Client: The target is a DUF3240 family protein from Leptothrix ochracea, with this sequence: MSATATSVCLNLVLPLAMQDAVVDWLLGHPALQVEFSQHVVSARGPWVRLAPGEEEVQGSATRVQIQLIVERTLAQSITDEMERLFRGADGGYWLTPVERMGAFRVEGQQV

The starting minibinder is: SDLVEEVFETAAERGLDLADAFREVQRERGLRPSRATYEIFFYVLKGRVRSDPRLAAALSPDTRRRIDEKIDRFLEEIARS

Computed backbone of the complex, before any changes:
Amino acid sequence: MSATATSVCLNLVLPLAMQDAVVDWLLGHPALQVEFSQHVVSARGPWVRLAPGEEEVQGSATRVQIQLIVERTLAQSITDEMERLFRGADGGYWLTPVERMGAFRVEGQQV
Amino acid sequence: SDLVEEVFETAAERGLDLADAFREVQRERGLRPSRATYEIFFYVLKGRVRSDPRLAAALSPDTRRRIDEKIDRFLEEIARS
């Protein structure tokens, strides 16, 4: 077993209103050459600050979860930058190790 | 300190409006200048205003419009370089 994992999955949970700006920020990052996915979640818990109105009535908040796989050192750099930029916003992140990954498209092949 | 606190402190200490103060802080913190970075900043600012009403003037329509205009100029300058 390697002492150092090389890839991690970076998970972001952010207010839905921030989705477009955060996606654009990720796509504009010069070191990122990654695919990512996103989906809407209903979030609850102590880290979720509810907006007045519907969220307070429901007891939950609508958020977007964005997942991207990046090299560990790059993930640390990105999350350090996010902590500087996003401090004070609702949301957060976590990293999970990636044991194995692959792509189905053959290297260098395009149609 | 968080980004919003630093921008307000910089504005007060240097006699800058919020757009100029953000540009100074953005540069000093090494944040990439982009529309997305400024959009995130304003979203965080709005959340802070809801939790700290002393910041409410930062979001007046006139103040927001002036800031948006200056940010558009910053981005145009960057695009030409």

Consultant: All structures here are models, so every effect on binding is a prediction rather than a measurement.

Client: What happens with D2A, R32K and V44N in the binder?

Consultant: The calculation disfavors this variant. It removes an acid and swaps one base for another in loops, and puts an amide in helix 3. Neither it nor the starting binder has a reliable placement on the target, so contacts cannot explain the result.

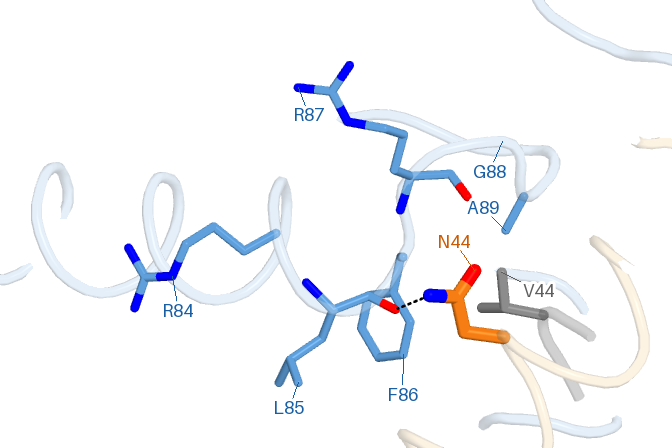
V44N near target residues Arg84 to Ala89, with the old side chain gray, the new one orange and the target blue. Throughout, dashed lines are the polar contacts of just the one model drawn; a bond that most other predictions lack is treated as absent in the text.

Client: And L3A, L31N and A36E?

Consultant: They are disfavored as a set. Leucines in helix 1 and a loop give way to smaller or polar side chains, and helix 3 gains an acid. The docking stays uncertain, leaving the cause open.

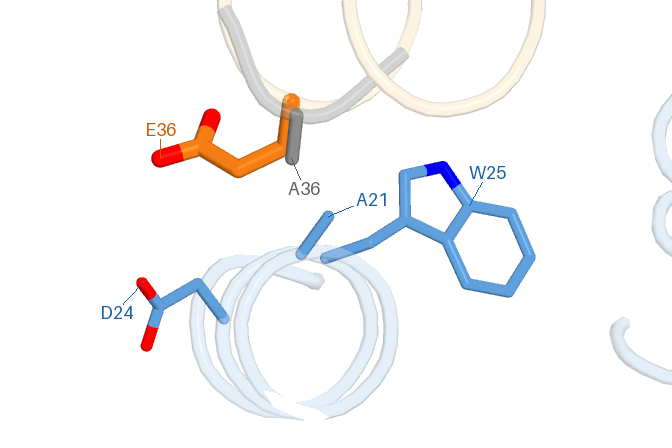
A36E with target Ala21, Asp24 and Trp25.

Client: How about R32I with I40W?

Consultant: The calculation disfavors the pair. A loop loses a positive charge and helix 3 takes on a bulky indole, but no trustworthy interface emerges.

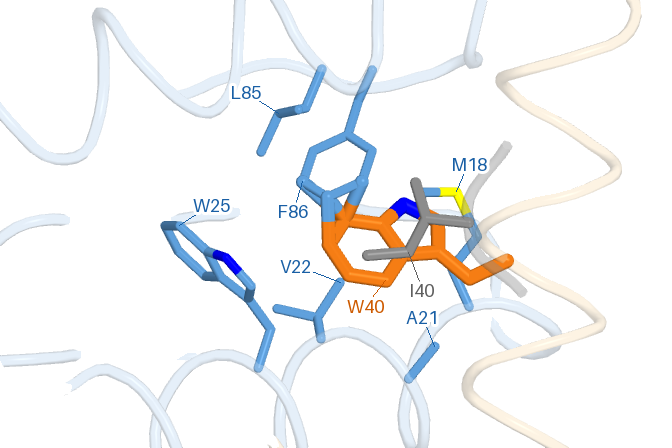
I40W with target Met18, Ala21, Val22, Trp25, Leu85 and Phe86.

Client: What do S1P, R14K and L31E do?

Consultant: The prediction is essentially unchanged. Proline at the N-terminus, a conservative swap in helix 1 and an acid in a loop leave the binder's placement unresolved.

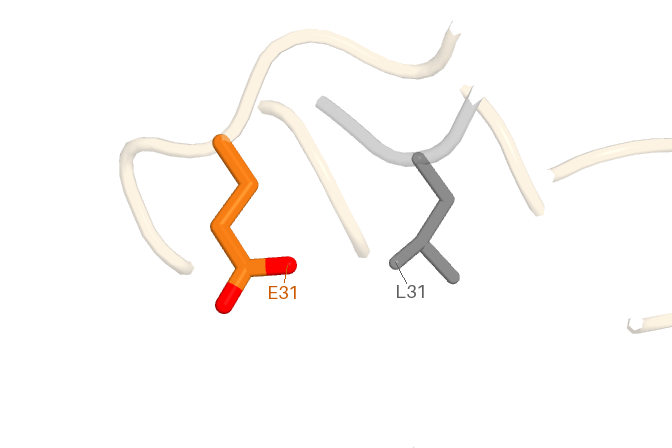
L31E, with the old binder laid onto the new pose and no target residue close enough to draw.

Client: What about I40Y and R50H?

Consultant: This variant is disfavored. Both substitutions put rings into helix 3, and the second removes most of a positive charge. Without a dependable model of the complex, I cannot say which matters.

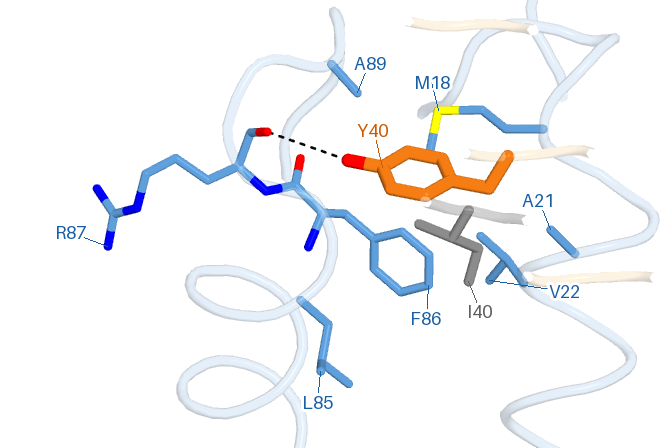
I40Y with target Met18, Ala21, Val22, Leu85 and Phe86.

Client: Suppose we take L3R, R29K and I40N.

Consultant: The calculation disfavors that too. Nonpolar side chains in helices 1 and 3 become charged or polar, while helix 2 keeps its charge. There are still no credible contacts to compare.

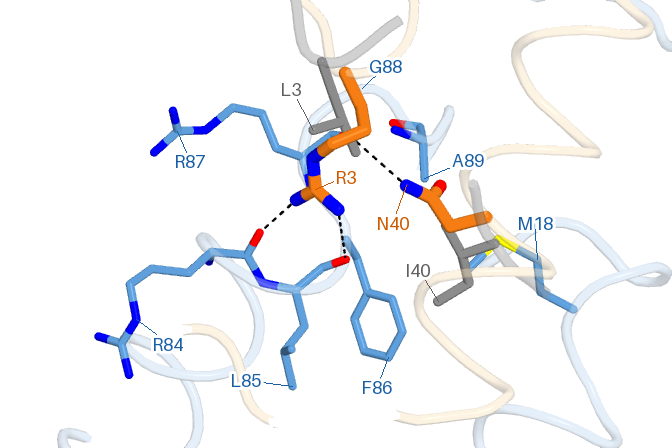
I40N and L3R with target Met18 and Arg84 to Ala89, the old binder laid onto the new pose.

Client: How does T37I with I40V fare?

Consultant: It is disfavored. In helix 3, one position trades a hydroxyl for hydrocarbon and the other shrinks by a carbon. The binding mode remains undefined and offers no explanation.

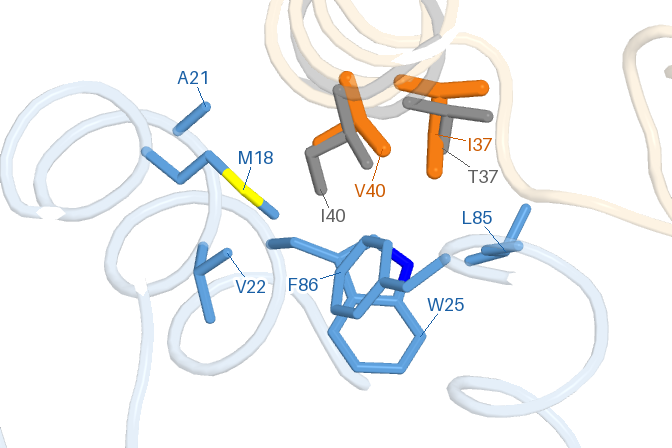
I40V and T37I with target Met18, Ala21, Val22, Trp25, Leu85 and Phe86.

Client: And A36G, E39R and S51I?

Consultant: These are disfavored as well. Helix 3 gains a flexible glycine, a reversed charge and a branched hydrophobe, yet settles nowhere convincing. The starting sequence remains the working design.

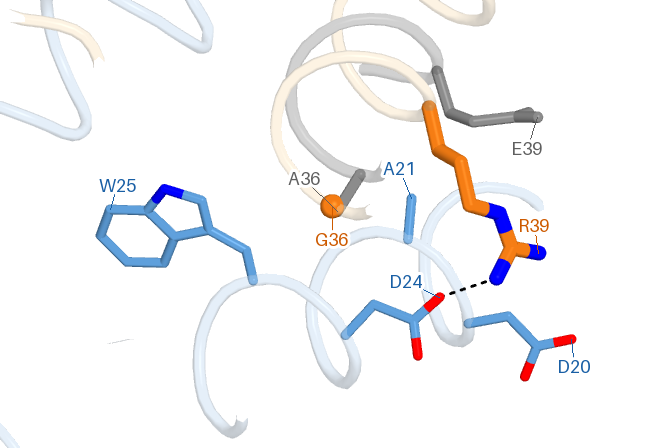
A36G and E39R with target Asp20, Ala21, Asp24 and Trp25.

Client: What comes of E39F, V44S and S51R?

Consultant: The calculation favors this variant, and it becomes the working design. Helix 3 now has a well-defined place on the target. The binder's Phe39 rests against target Met18 and Ala21, a nonpolar patch that plausibly suits a ring better than the old glutamate. Its Ser44 hydrogen-bonds to the backbone of target Leu85 and Phe86, and lies against Phe86, Arg87 and Gly88. Valine's side chain cannot make such bonds.

The binder's Arg51 is a mixed case. It forms a salt bridge with target Asp90 and a hydrogen bond to the Gly88 backbone, but presses against the like-charged Arg49. The substitutions arrive together, so none earns the credit alone.

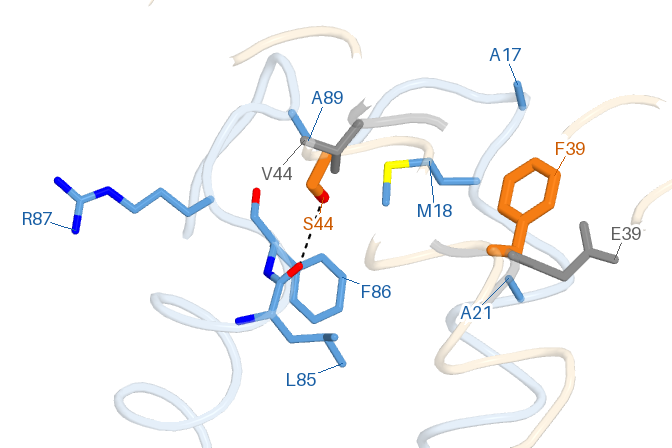
V44S and E39F with target Ala17, Met18, Ala21, Leu85, Phe86 and Arg87.

Client: From there, what about R48Q and R51N?

Consultant: They are strongly favored, and both are carried forward. Each arginine in helix 3 faces one on the target: binder Arg48 meets Arg87, and binder Arg51 meets Arg49. In their place, Gln48 hydrogen-bonds to the backbone of target Arg87 and touches Arg87 and Gly88, while Asn51 hydrogen-bonds to target Arg49.

I infer that replacing repulsion with neutral hydrogen-bonding partners outweighs losing the Asp90 salt bridge and the bond to Gly88. Elsewhere, binder Thr37 and Phe41 gain contact with target Leu85, and binder Ser44 with Ala89, although binder Phe39 loses Met18.

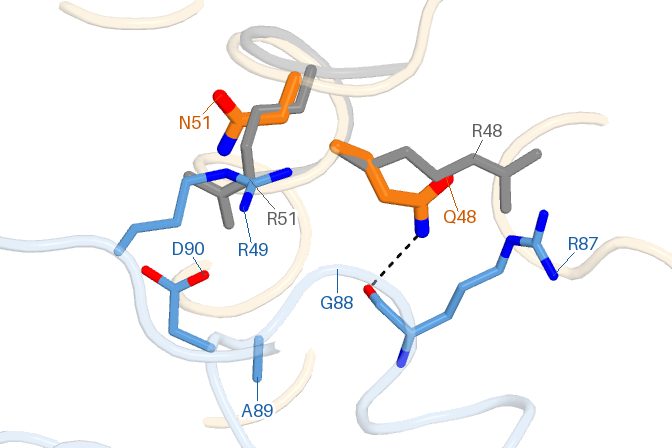
R51N and R48Q with target Arg49, Arg87, Gly88, Ala89 and Asp90.

Client: What is the effect of R29Q, I40A and R54I?

Consultant: The calculation heavily disfavors them, and the placement becomes unreliable. In the working design, Ile40 nestles among target Met18, Ala21, Val22, Trp25, Leu85 and Phe86. Alanine would leave much of that hydrophobic pocket empty, which makes it my main suspect. Binder Arg29, in helix 2, has no lasting target contact, and Arg54, in helix 4, only sits near the like-charged target Arg87. Neither is tested separately, though.

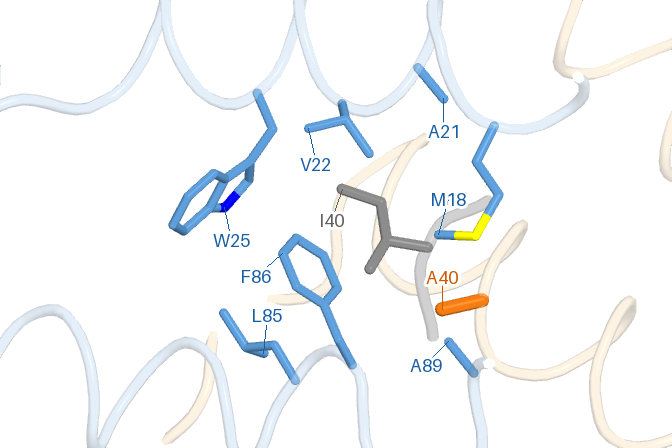
I40A with target Met18, Ala21, Val22, Trp25, Leu85 and Phe86.

Client: And R50E with N51R?

Consultant: That pair is strongly disfavored. Binder position 50 makes no consistent target contact with either charge. At 51, asparagine's hydrogen bond to target Arg49 gives way to an arginine beside an arginine. The bond to the target's Gly88 backbone returns, but the Asp90 salt bridge does not. Binder Thr37 also loses target Leu85, while binder Arg54 is no longer close to Arg87.

Uncompensated repulsion at 51 is a reasonable reading, though the new glutamate could contribute indirectly.

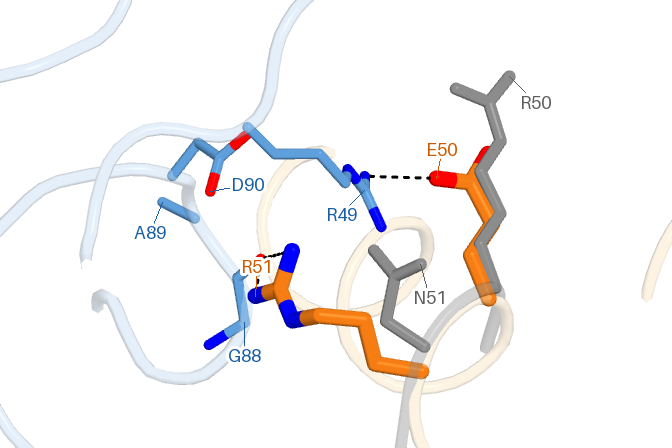
N51R and R50E with target Arg49, Gly88, Ala89 and Asp90.

Client: How do F22H and F39N come out?

Consultant: They are disfavored by a wide margin, with no dependable docking left. The binder's Phe22, in helix 2, leans on target Leu85, and its Phe39 covers target Ala21. Smaller, more polar side chains probably match those hydrocarbon surfaces poorly, and losing Phe22 might also loosen the binder's own fold.

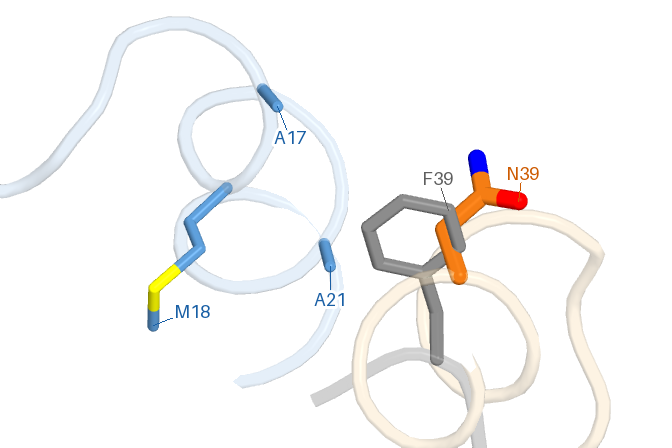
F39N with target Ala17, Met18 and Ala21.

Client: What about R23F, G47A and N51R?

Consultant: The calculation strongly disfavors this variant and cannot place it with confidence. Binder Arg23, in helix 2, has no regular partner on the target. Binder Gly47 just grazes target Gly88, so even a methyl group might crowd that loop. Arginine at 51 again replaces the asparagine that bonds to target Arg49. This fits the repulsion argument without isolating it.

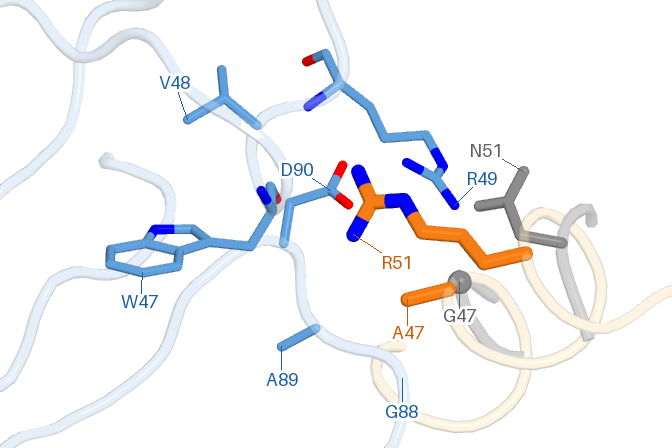
N51R and G47A with target Trp47, Val48, Arg49 and Gly88 to Asp90, the variant laid onto the earlier design's pose.

Client: What do V4G, A36S and R54K give?

Consultant: This combination is favored and becomes the working design. Binder position 4, in helix 1, has no persistent target contact before or after. Binder Ser36 meets target Ala21, Asp24 and Trp25 just as alanine does, and a small hydroxyl may suit that partly polar rim. Binder Lys54 keeps a positive charge but lacks arginine's close approach to target Arg87, which may ease repulsion.

Meanwhile, binder Gln48 loses its hydrogen bond to the Arg87 backbone, so the contacts only partly account for the gain.

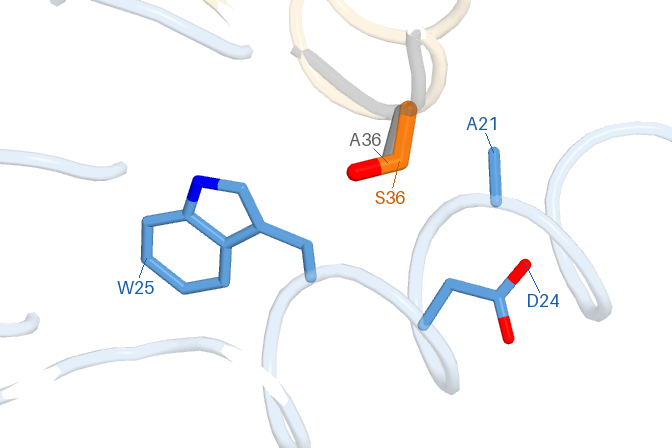
A36S with target Ala21, Asp24 and Trp25.

Client: How about I40W, S44F and G47Y?

Consultant: They are sharply disfavored, and the modeled complex turns uncertain. Large aromatics replace the binder's pocket-filling Ile40, the Gly47 that skims target Gly88, and Ser44, which bonds to the target's Phe86 backbone and touches Phe86 and Ala89. This face of helix 3 probably lies too close to the target for so much bulk, and phenylalanine has no hydroxyl to keep the bond.

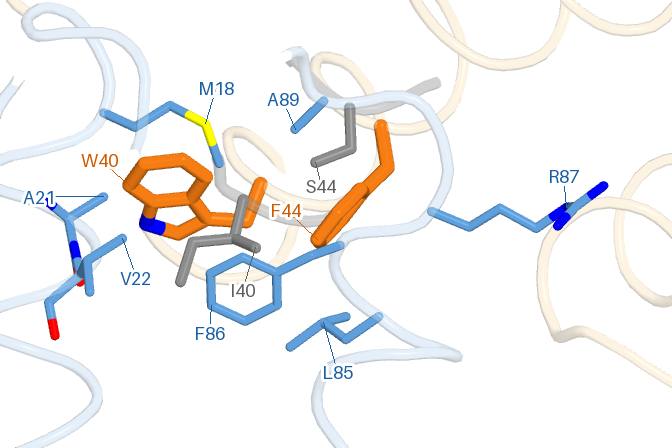
I40W and S44F with target Met18, Ala21, Val22, Leu85, Phe86, Arg87 and Ala89, the variant laid onto the earlier design's pose.

Client: And F39H, I40L and F41G?

Consultant: The calculation disfavors these by a large margin, again without a reliable placement. In the binder, histidine makes the ring facing target Ala21 more polar, and leucine changes the branching of the side chain in the pocket. Glycine removes the ring against target Leu85 and may weaken helix 3. Any of these could be responsible, so this does not rule out leucine by itself.

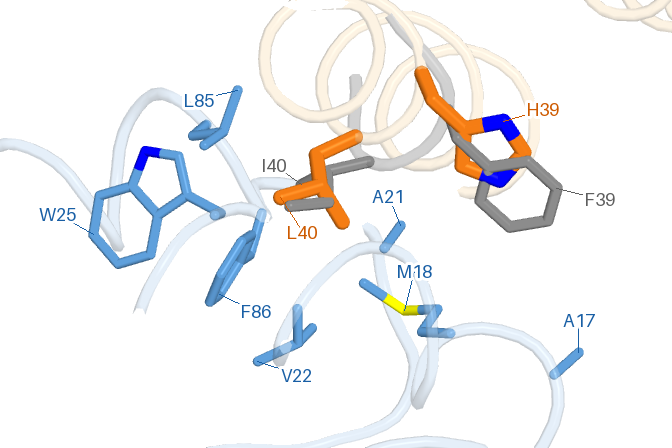
I40L and F39H with target Ala17, Met18, Ala21, Val22, Trp25, Leu85 and Phe86.

Client: Which design comes out best overall?

Consultant: It carries V4G, A36S, E39F, V44S, R48Q, S51N and R54K. The calculation strongly favors it over the start and models its interface with confidence. Its sequence is: SDLGEEVFETAAERGLDLADAFREVQRERGLRPSRSTYFIFFYSLKGQVRNDPKLAAALSPDTRRRIDEKIDRFLEEIARS

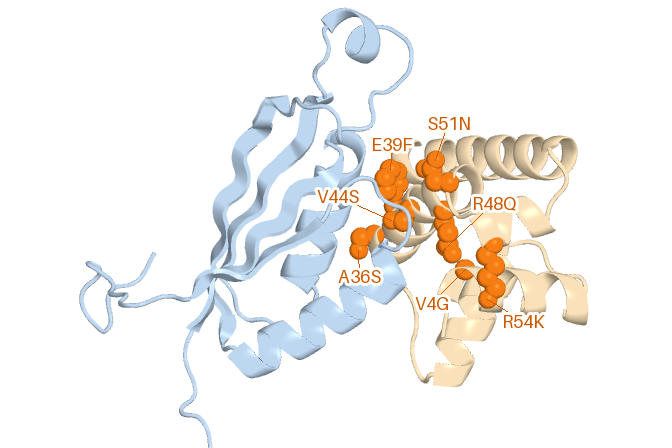
The whole final complex, with the target pale blue, the binder pale orange and side chains that differ from the start as orange spheres.

Client: So what does this target want from a binder?

Consultant: The predictions favor a helix with a medium-sized, branched hydrophobe, here Ile40, in the pocket lined by target Met18, Ala21, Val22, Trp25, Leu85 and Phe86. Around it, they favor nonpolar cover: binder Phe39 on target Ala21, binder Tyr43 on target Pro15, Ala17 and Met18, and binder Leu3, Thr37 and Phe41 on target Leu85.

Where the helix runs close, small residues appear to fit best: binder Ser36 by target Asp24 and Trp25, Ser44 bonding to the target's Phe86 backbone, and Gly47 by its Gly88. The target's arginines seem to prefer neutral amides or acids. Binder Gln48 meets Arg87, binder Asn51 meets Arg49, and binder Asp2 and Asp52 form salt bridges with Arg87.

The predictions argue against binder arginines facing those target arginines, against greatly shrinking or enlarging position 40, against bulk at 44 and 47, and against polar replacements for the contacting phenylalanines. Because every variant combines substitutions, each of these preferences remains an inference.